A design review of a nanobody against 3-demethylubiquinone-9 3-methyltransferase

The surface covered by this nanobody lay on 3-demethylubiquinone-9 3-methyltransferase from the Telluria group. It took in several strands, the loops beside them and part of a helix, and it mixed hydrophobic side chains with charged ones. All structures and binding outcomes described here were computed, and none was checked by experiment.

The target sequence, which may be one domain of the protein, was: MQFTPYLTYGGMCRQAFEYYQEQLGAGKLDIMTFGDSPMAEQTPAHWRDKVLHAALELGGGTLMASDCPPDQAYEGMRGTSVVLSAKTDAEAKQFYEALALGGSVQMPLGPTFWASSFGMVTDQFGASWMVMCELPR

The starting nanobody was: EVQLVESGGGLVQAGGSLRLFCAASGFTFDFYGMAWLRQAPGKRREWVALIFATGFIFYADSVKDRFTISRDNAKNTVSLQMNSLKPEDTAIYFCARRTTRGYDLWGQGTQVTVSS

Structure prediction before any mutation:
Amino acid sequence: MQFTPYLTYGGMCRQAFEYYQEQLGAGKLDIMTFGDSPMAEQTPAHWRDKVLHAALELGGGTLMASDCPPDQAYEGMRGTSVVLSAKTDAEAKQFYEALALGGSVQMPLGPTFWASSFGMVTDQFGASWMVMCELPR
Amino acid sequence: EVQLVESGGGLVQAGGSLRLFCAASGFTFDFYGMAWLRQAPGKRREWVALIFATGFIFYADSVKDRFTISRDNAKNTVSLQMNSLKPEDTAIYFCARRTTRGYDLWGQGTQVTVSS
């Protein structure tokens, strides 16, 4: 059994996933736009460059996403977060700072009773993250 | 040299099978999606099958359940198994490398002809 997070963006999925690939570790990235998919003829011209499906290899798993279809209202991402478990405090700081840039901070990165580093941020693309480094055993 | 070379095309009777191969060289093969597209005489080039670098596979409705795309990252090859062939499958078949922005490298193509 595998779990795969699937996110929905309001038009910025490509920018988000390219940013994550650059800042969170180089992994394989695949993108299919509405315009180069079977949906092309059904998609308005201004939305054809938007992402129908993206998959990014991240930390031994896969993160997936799309842009909201053009005929649906987009209400943002609510009530969920993706957890990044870094191997070191330095790595957690690097991830946290990259995700916080241009975003909003819900919890500054710092030690807690459950993690040597823990922080909560909504990035510039509207995705919510928890970045942590677990306590040494 | 960065290139894609197709093989395996030919003439086959309707209902028959054919396997196409595409050999890639000169680039980090396993970081790219790979696709098969085809062009029949007088028609636009159309997408047939895509296998992402991450392993996901997509097929055009017209070939779904008849064609199977696969890749071998150790050998830098992608293949297309074509079963239950129909005269409307007659076309030049192209192998293409896919980036996150579309197709940026093409093979010369291999002719597939399906007789009734």
């Amino acid at each position: 059994m595998q779990f795969t997070p699937y996110l929905t963006y309001g038009g910025m999925c490509r920018q988000a996933f390219e940013y994550y690939q650059e800042q969170l570790g180089a992994g394989k990235l695949d993108i299919m736009t509405f315009g180069d998919s079977p949906m092309a003829e059904q998609t308005p011209a201004h939305w054809r460059d938007k992402v129908l499906h993206a998959a990014l290899e991240l930390g031994g798993g896969t993160l997936m996403a799309s842009d909201c279809p053009p005929d649906q209202a987009y209400e943002g991402m609510r009530g969920t977060s993706v957890v990044l478990s870094a191997k070191t405090d330095a790595e957690a700081k690097q991830f946290y700072e990259a995700l916080a840039l241009g975003g909003s901070v819900q919890m500054p990165l710092g030690p807690t009773f459950w993690a040597s580093s823990f922080g909560m941020v909504t990035d510039q693309f509207g995705a919510s993250w928890m970045v942590m480094c677990e306590l040494p055993r | 040299e960065v290139q894609l070379v197709e093989s395996g095309g030919g003439l086959v009777q309707a209902g028959g099978s054919l396997r196409l191969f595409c050999a890639a060289s000169g680039f980090t093969f396993d970081f790219y999606g790979m696709a098969w597209l085809r062009q029949a005489p007088g028609k636009r080039r159309e997408w047939v099958a895509l296998i992402f670098a991450t392993g996901f596979i997509f097929y055009a409705d017209s070939v779904k359940d008849r064609f199977t795309i696969s890749r071998d990252n150790a050998k830098n090859t992608v293949s297309l198994q074509m079963n239950s062939l129909k005269p409307e499958d007659t076309a030049i078949y192209f192998c293409a490398r896919r980036t996150t922005r579309g197709y940026d490298l093409w093979g010369q193509g291999t002719q597939v002809t399906v007789s009734s």

Residues are numbered sequentially along each chain, with no antibody numbering scheme. In the starting model, the binder's CDR2 lay over the strands, with F52, A53, T54, F56 and F58 meeting a patch that included the target's K28, D30, M32, H53, A55 and M64. From CDR3, the binder's R98 reached the target's I31 and D36, while T100 and R101 approached the helix carrying the target's R14 and E18. The binder's F31 in CDR1 rested against target K28, and its framework residue W47 against target P38. Each candidate was made from the working design, the best one up to that point, and compared with it.

In the predictions, A53P appeared to compromise binding severely. The binder's A53 in CDR2 had touched the target's K28 and made a backbone hydrogen bond to target D30, and with proline there the complex could not be modelled with confidence. Proline has no amide hydrogen to donate and restricts the backbone, so it may have broken that bond or distorted the loop. The edit was dropped.

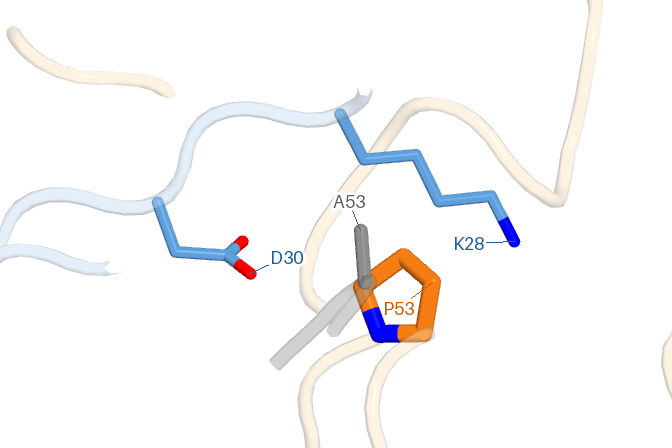
A53P laid onto the earlier design's pose near target K28 and D30, with the old side chain in gray, the new one in orange and the target's residues in blue. In every panel, a dashed line is a polar contact in that particular model; the text follows the consensus of the predictions, so the two can differ.

F52W left the nanobody a stronger predicted binder. The phenylalanine in CDR2 had lain against the target's D30, M32 and H53. Tryptophan kept those neighbors and extended to the target's I31, A54 and A55. Its broader ring system probably covered more of the strand surface, where small alanines leave room for a large flat group. This candidate became the working design.

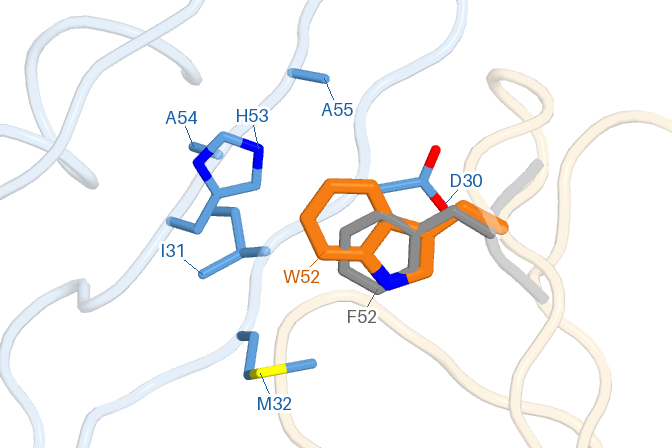
F52W with target D30, I31, M32, H53, A54 and A55.

With R101D in place, the binder was predicted to hold the target far more loosely. The arginine in CDR3 had formed a salt bridge with the target's E18 while lying against target R14, despite their like charges. Aspartate made a salt bridge with R14 instead, and the binder's F58 picked up a contact with target H53, but the link to E18 was gone. The long arginine's pairing with E18 and its packing along R14 seemed to be worth more than relief from the repulsion. Arginine stayed.

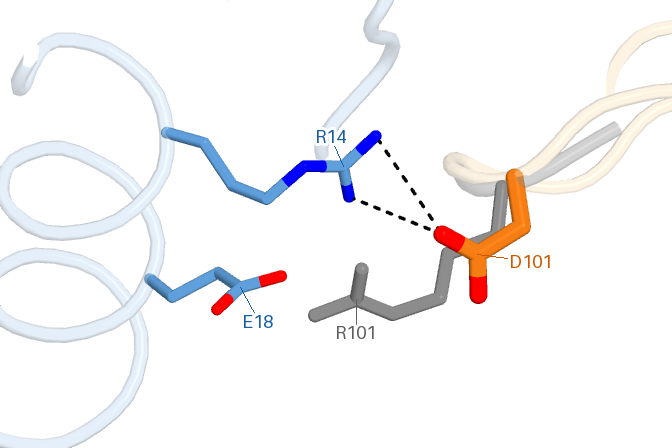
R101D with target R14 and E18.

The binder was next altered by W52H, and its modelled grip loosened sharply. Where tryptophan had spanned the target's D30 to M32 and H53 to A55, histidine gave no reliable placement of the binder. Histidine is aromatic but smaller and more polar, and it may have been unable to cover the same patch. The working design kept its tryptophan.

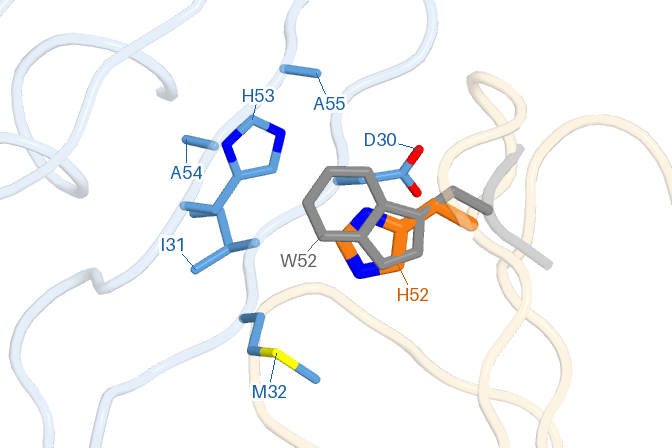
W52H with target D30, I31, M32, H53, A54 and A55.

W52N, compared with the working design, produced much looser predicted binding. Again no trustworthy pose emerged, so there were no new contacts to set against those of tryptophan. A short polar amide offers little surface to residues such as the target's I31 and M32, which suggested that this position depended on broad, largely nonpolar contact. The edit was set aside.

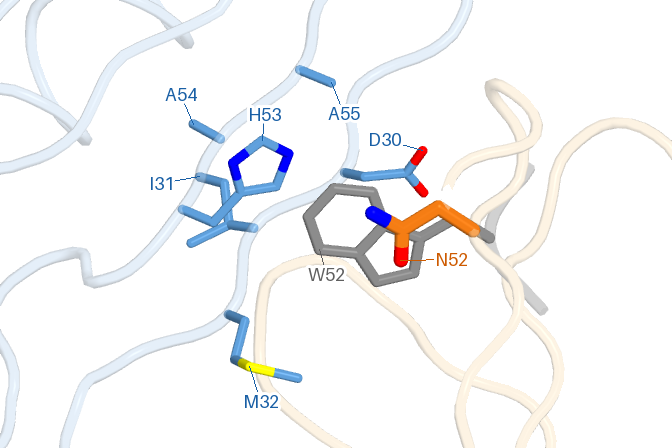
W52N with target D30, I31, M32, H53, A54 and A55.

By the calculations, R101Q appeared to weaken binding greatly. Glutamine only grazed the target's R14 and E18, losing both the salt bridge and the close packing that arginine had supplied. Neutral and acidic replacements had now each removed the clash of charges with R14 and each fared much worse, which pointed to arginine's reach and its pairing with E18 as the useful features. R101 was retained.

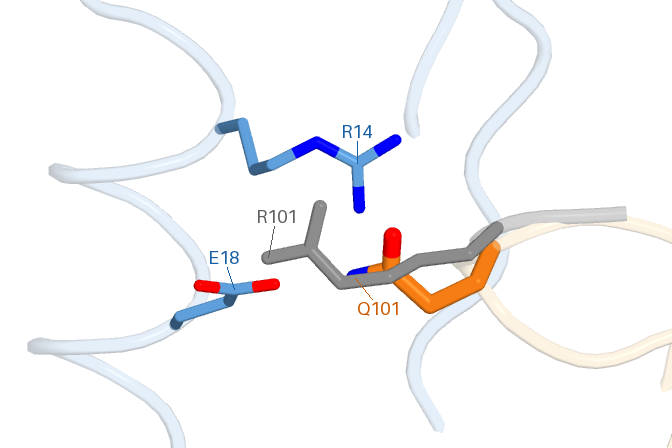
R101Q with target R14 and E18.

F31R made the nanobody a stronger binder in the predictions. The phenylalanine in CDR1 had simply leaned on the target's K28. Arginine preserved that contact and added a hydrogen bond to the backbone of target A26, in the same loop. Its long aliphatic stem could plausibly lie along the lysine while its polar tip found a backbone oxygen, something a phenyl ring cannot do. The edit joined F52W in the working design.

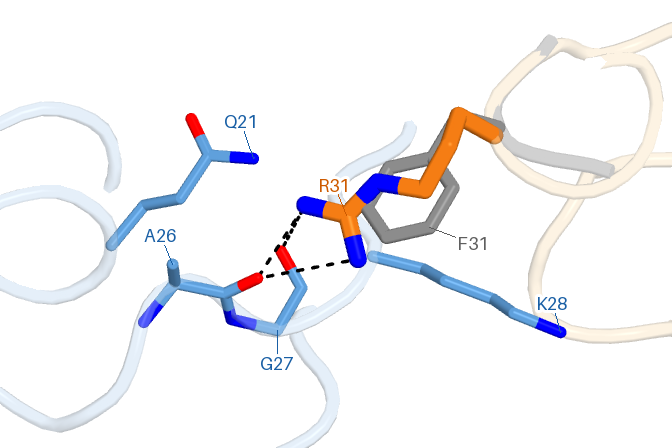
F31R with target Q21, A26, G27 and K28.

Once T54I was introduced, the binder was expected to bind much more loosely. The threonine in CDR2 had touched the target's K28, D30 and A55, and had hydrogen-bonded to D30 through both its backbone and its side chain. Isoleucine kept the backbone bond and the packing, and even reached the target's L56 and E57, but it had no hydroxyl for the side-chain bond. The binder's F56 also lost contact with target A55. The extra nonpolar contact apparently could not repay the loss of a polar partner for the aspartate, and the edit was not kept.

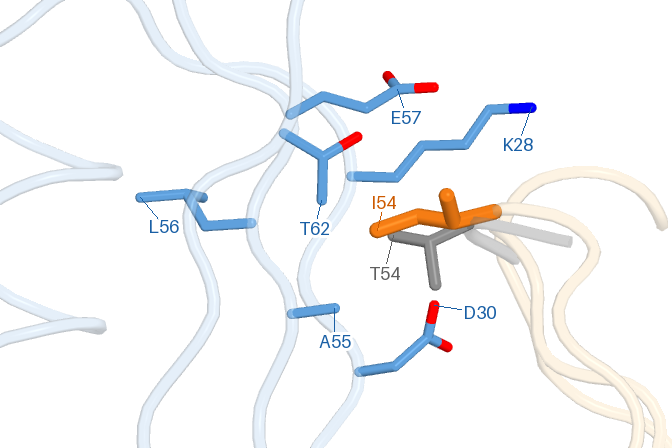
T54I with target K28, D30, A55, L56, E57 and T62.

T54G was then applied, and the computed grip on the target slackened greatly. Glycine retained only the backbone hydrogen bond to target D30, giving up threonine's side-chain bond and packing, while the binder's F56 gained a contact with target T62. Added loop flexibility may have contributed, but the larger and the smaller replacement both lacked the hydroxyl, making its bond to D30 the likeliest common explanation. Threonine remained.

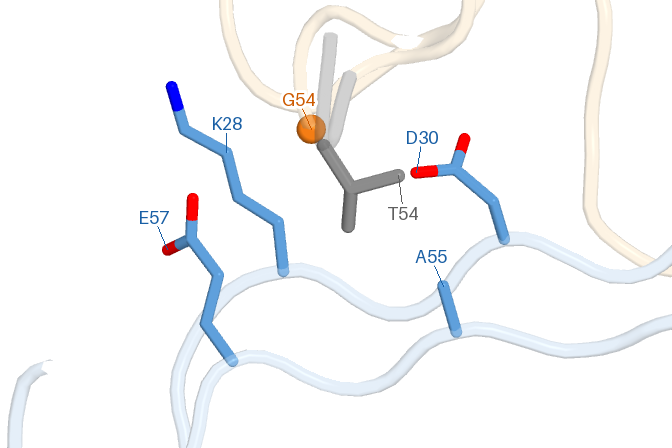
T54G with target K28, D30, A55 and E57.

Against the working design, W52L gave far weaker predicted binding. Of the patch that tryptophan had covered, leucine touched only the target's D30. The binder's L50 came into contact with target M32, but its A53 and T54 both lost target K28, and its F56 lost target A55. Hydrophobicity alone therefore seemed insufficient, and the large ring may also have helped seat the rest of CDR2. The edit was discarded.

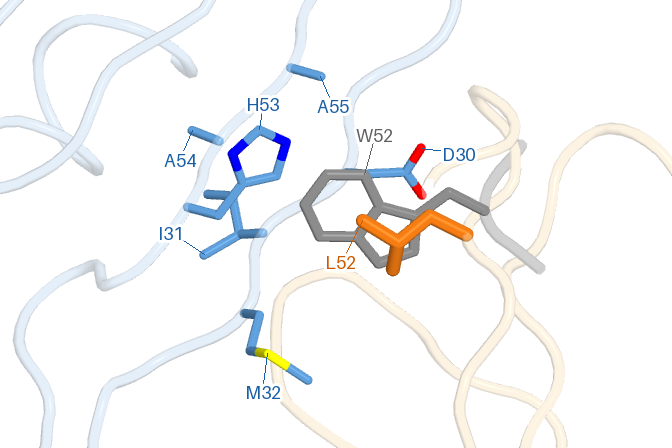
W52L with target D30, I31, M32, H53, A54 and A55.

In the modelling, D30F in the binder's CDR1 appeared to impair binding badly. The binder's aspartate had only brushed the target's K28, whereas phenylalanine made fuller contact with that lysine. The contacts did not explain the decline, although a lost attraction between opposite charges or a change in loop shape was possible. The aspartate was kept.

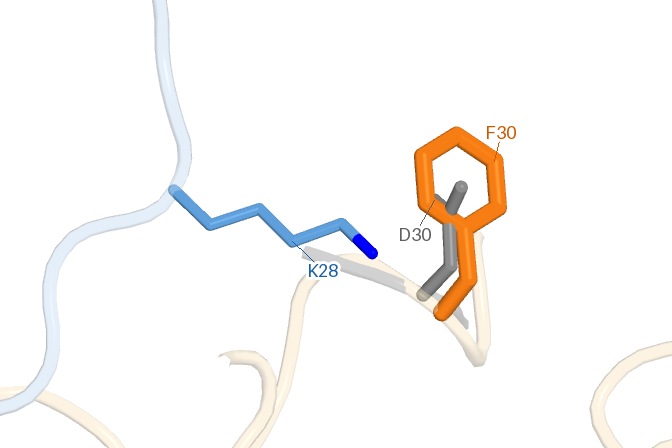
The binder's D30F with target K28.

F56S left the nanobody about as good a binder as before, according to the predictions. The phenylalanine in CDR2 had rested against the target's A55 and M64, while serine made only marginal contact with M64. Losing the ring at so little cost suggested that these contacts contributed little. With no clear gain, the working design retained F56.

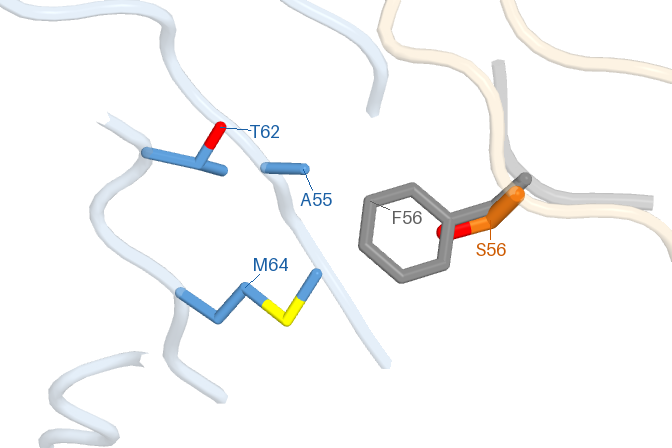
F56S with target A55, T62 and M64.

With D30Y in the binder, predicted binding became far looser. Tyrosine, like the aspartate it replaced, scarcely reached the target's K28, so the contacts again offered no explanation. Both aromatic replacements had fared poorly whether or not they engaged the lysine, consistent with the aspartate contributing through its charge or through the shape of CDR1. This edit was also dropped.

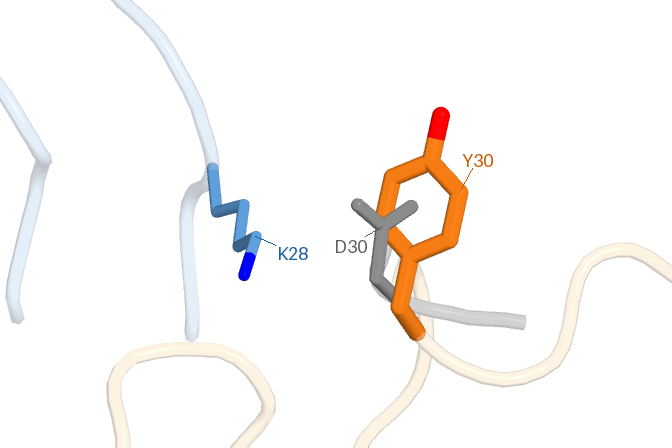
The binder's D30Y with target K28.

The binder was altered by A53Y, and its predicted hold on the target weakened drastically. Alanine had sat against target K28 with its backbone bonded to target D30, but the tyrosine variant could not be placed with any confidence. Tyrosine can still donate a backbone hydrogen bond, so crowding was the more likely problem. Together with the proline result, this suggested a tight spot needing a small residue with an ordinary backbone. Alanine stayed.

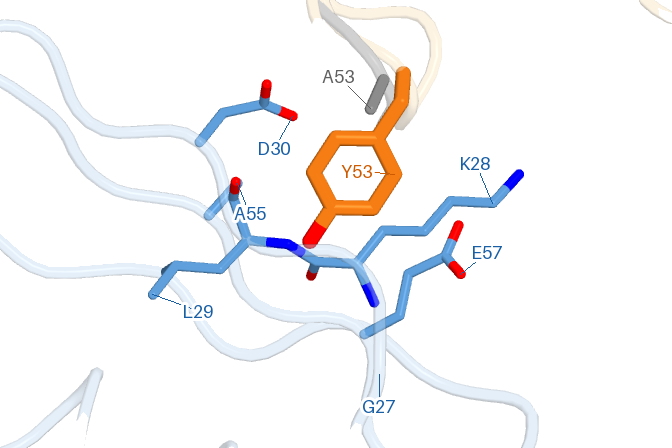
A53Y laid onto the earlier design's pose, with target G27, K28, L29, D30, A55 and E57.

R98L, relative to the working design, produced much weaker computed binding. The arginine in CDR3 had made a salt bridge with the target's D36 and a hydrogen bond to the backbone of target I31. Leucine can provide neither, and no dependable pose was found for the variant. These polar links probably helped anchor CDR3, and R98 was kept.

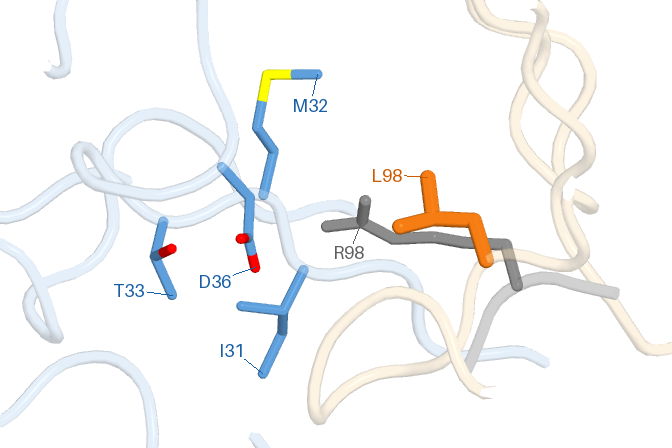
R98L with target I31, M32, T33 and D36.

In the predictions, T99V appeared to compromise binding heavily. The threonine in CDR3 had made only glancing contact with the target's I31, and valine had no consistent contact with the target. So small a change at the interface did not account for the result. The two side chains are similar in shape, so the hydroxyl may have been supporting the loop itself. The edit was not carried forward.

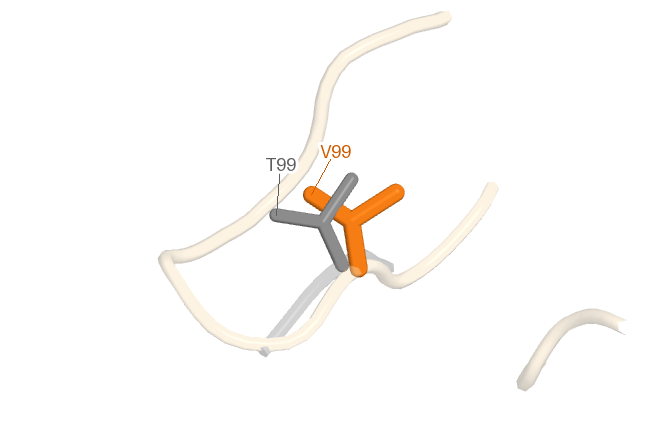
T99V, with no target residue close enough to be drawn.

The best design overall was the one carrying F31R+F52W. Its predicted binding was far better than that of the starting nanobody, although the modelled interface was only moderately confident.

Its sequence was: EVQLVESGGGLVQAGGSLRLFCAASGFTFDRYGMAWLRQAPGKRREWVALIWATGFIFYADSVKDRFTISRDNAKNTVSLQMNSLKPEDTAIYFCARRTTRGYDLWGQGTQVTVSS

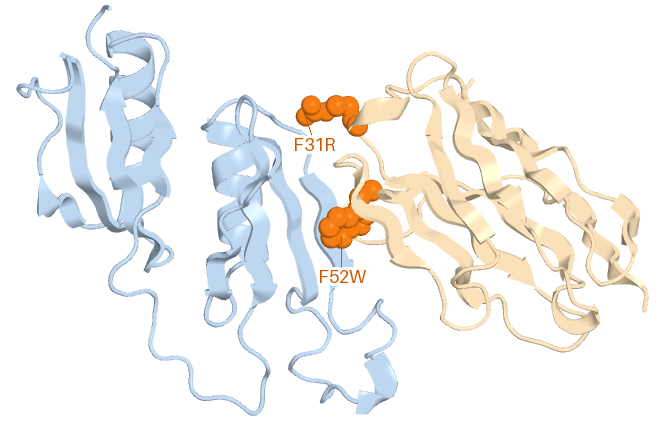
The whole final complex, with the target in pale blue, the binder in pale orange and the side chains that differ from the start as orange spheres.

For this target, the predictions favored a large aromatic side chain at binder position 52, best of all tryptophan among those tried, spread across the target's D30 to M32 and H53 to A55. Beside it, they favored a small alanine at 53 and a threonine at 54, both bonding to target D30 through the backbone, with the threonine's hydroxyl adding a further bond. Around this center they favored arginines: at binder position 31 to reach the backbone of target A26, at 98 to engage target D36 and the I31 backbone, and at 101 to pair with target E18 even with R14 close by. Binder position 56 tolerated the loss of its ring. The predictions argued against smaller residues at 52, proline or bulk at 53, losing the hydroxyl at 54, and giving up the positive charge at 98 or 101. They also favored keeping the binder's D30 and T99, where the replacements tried were costly although neither residue made much contact with the target.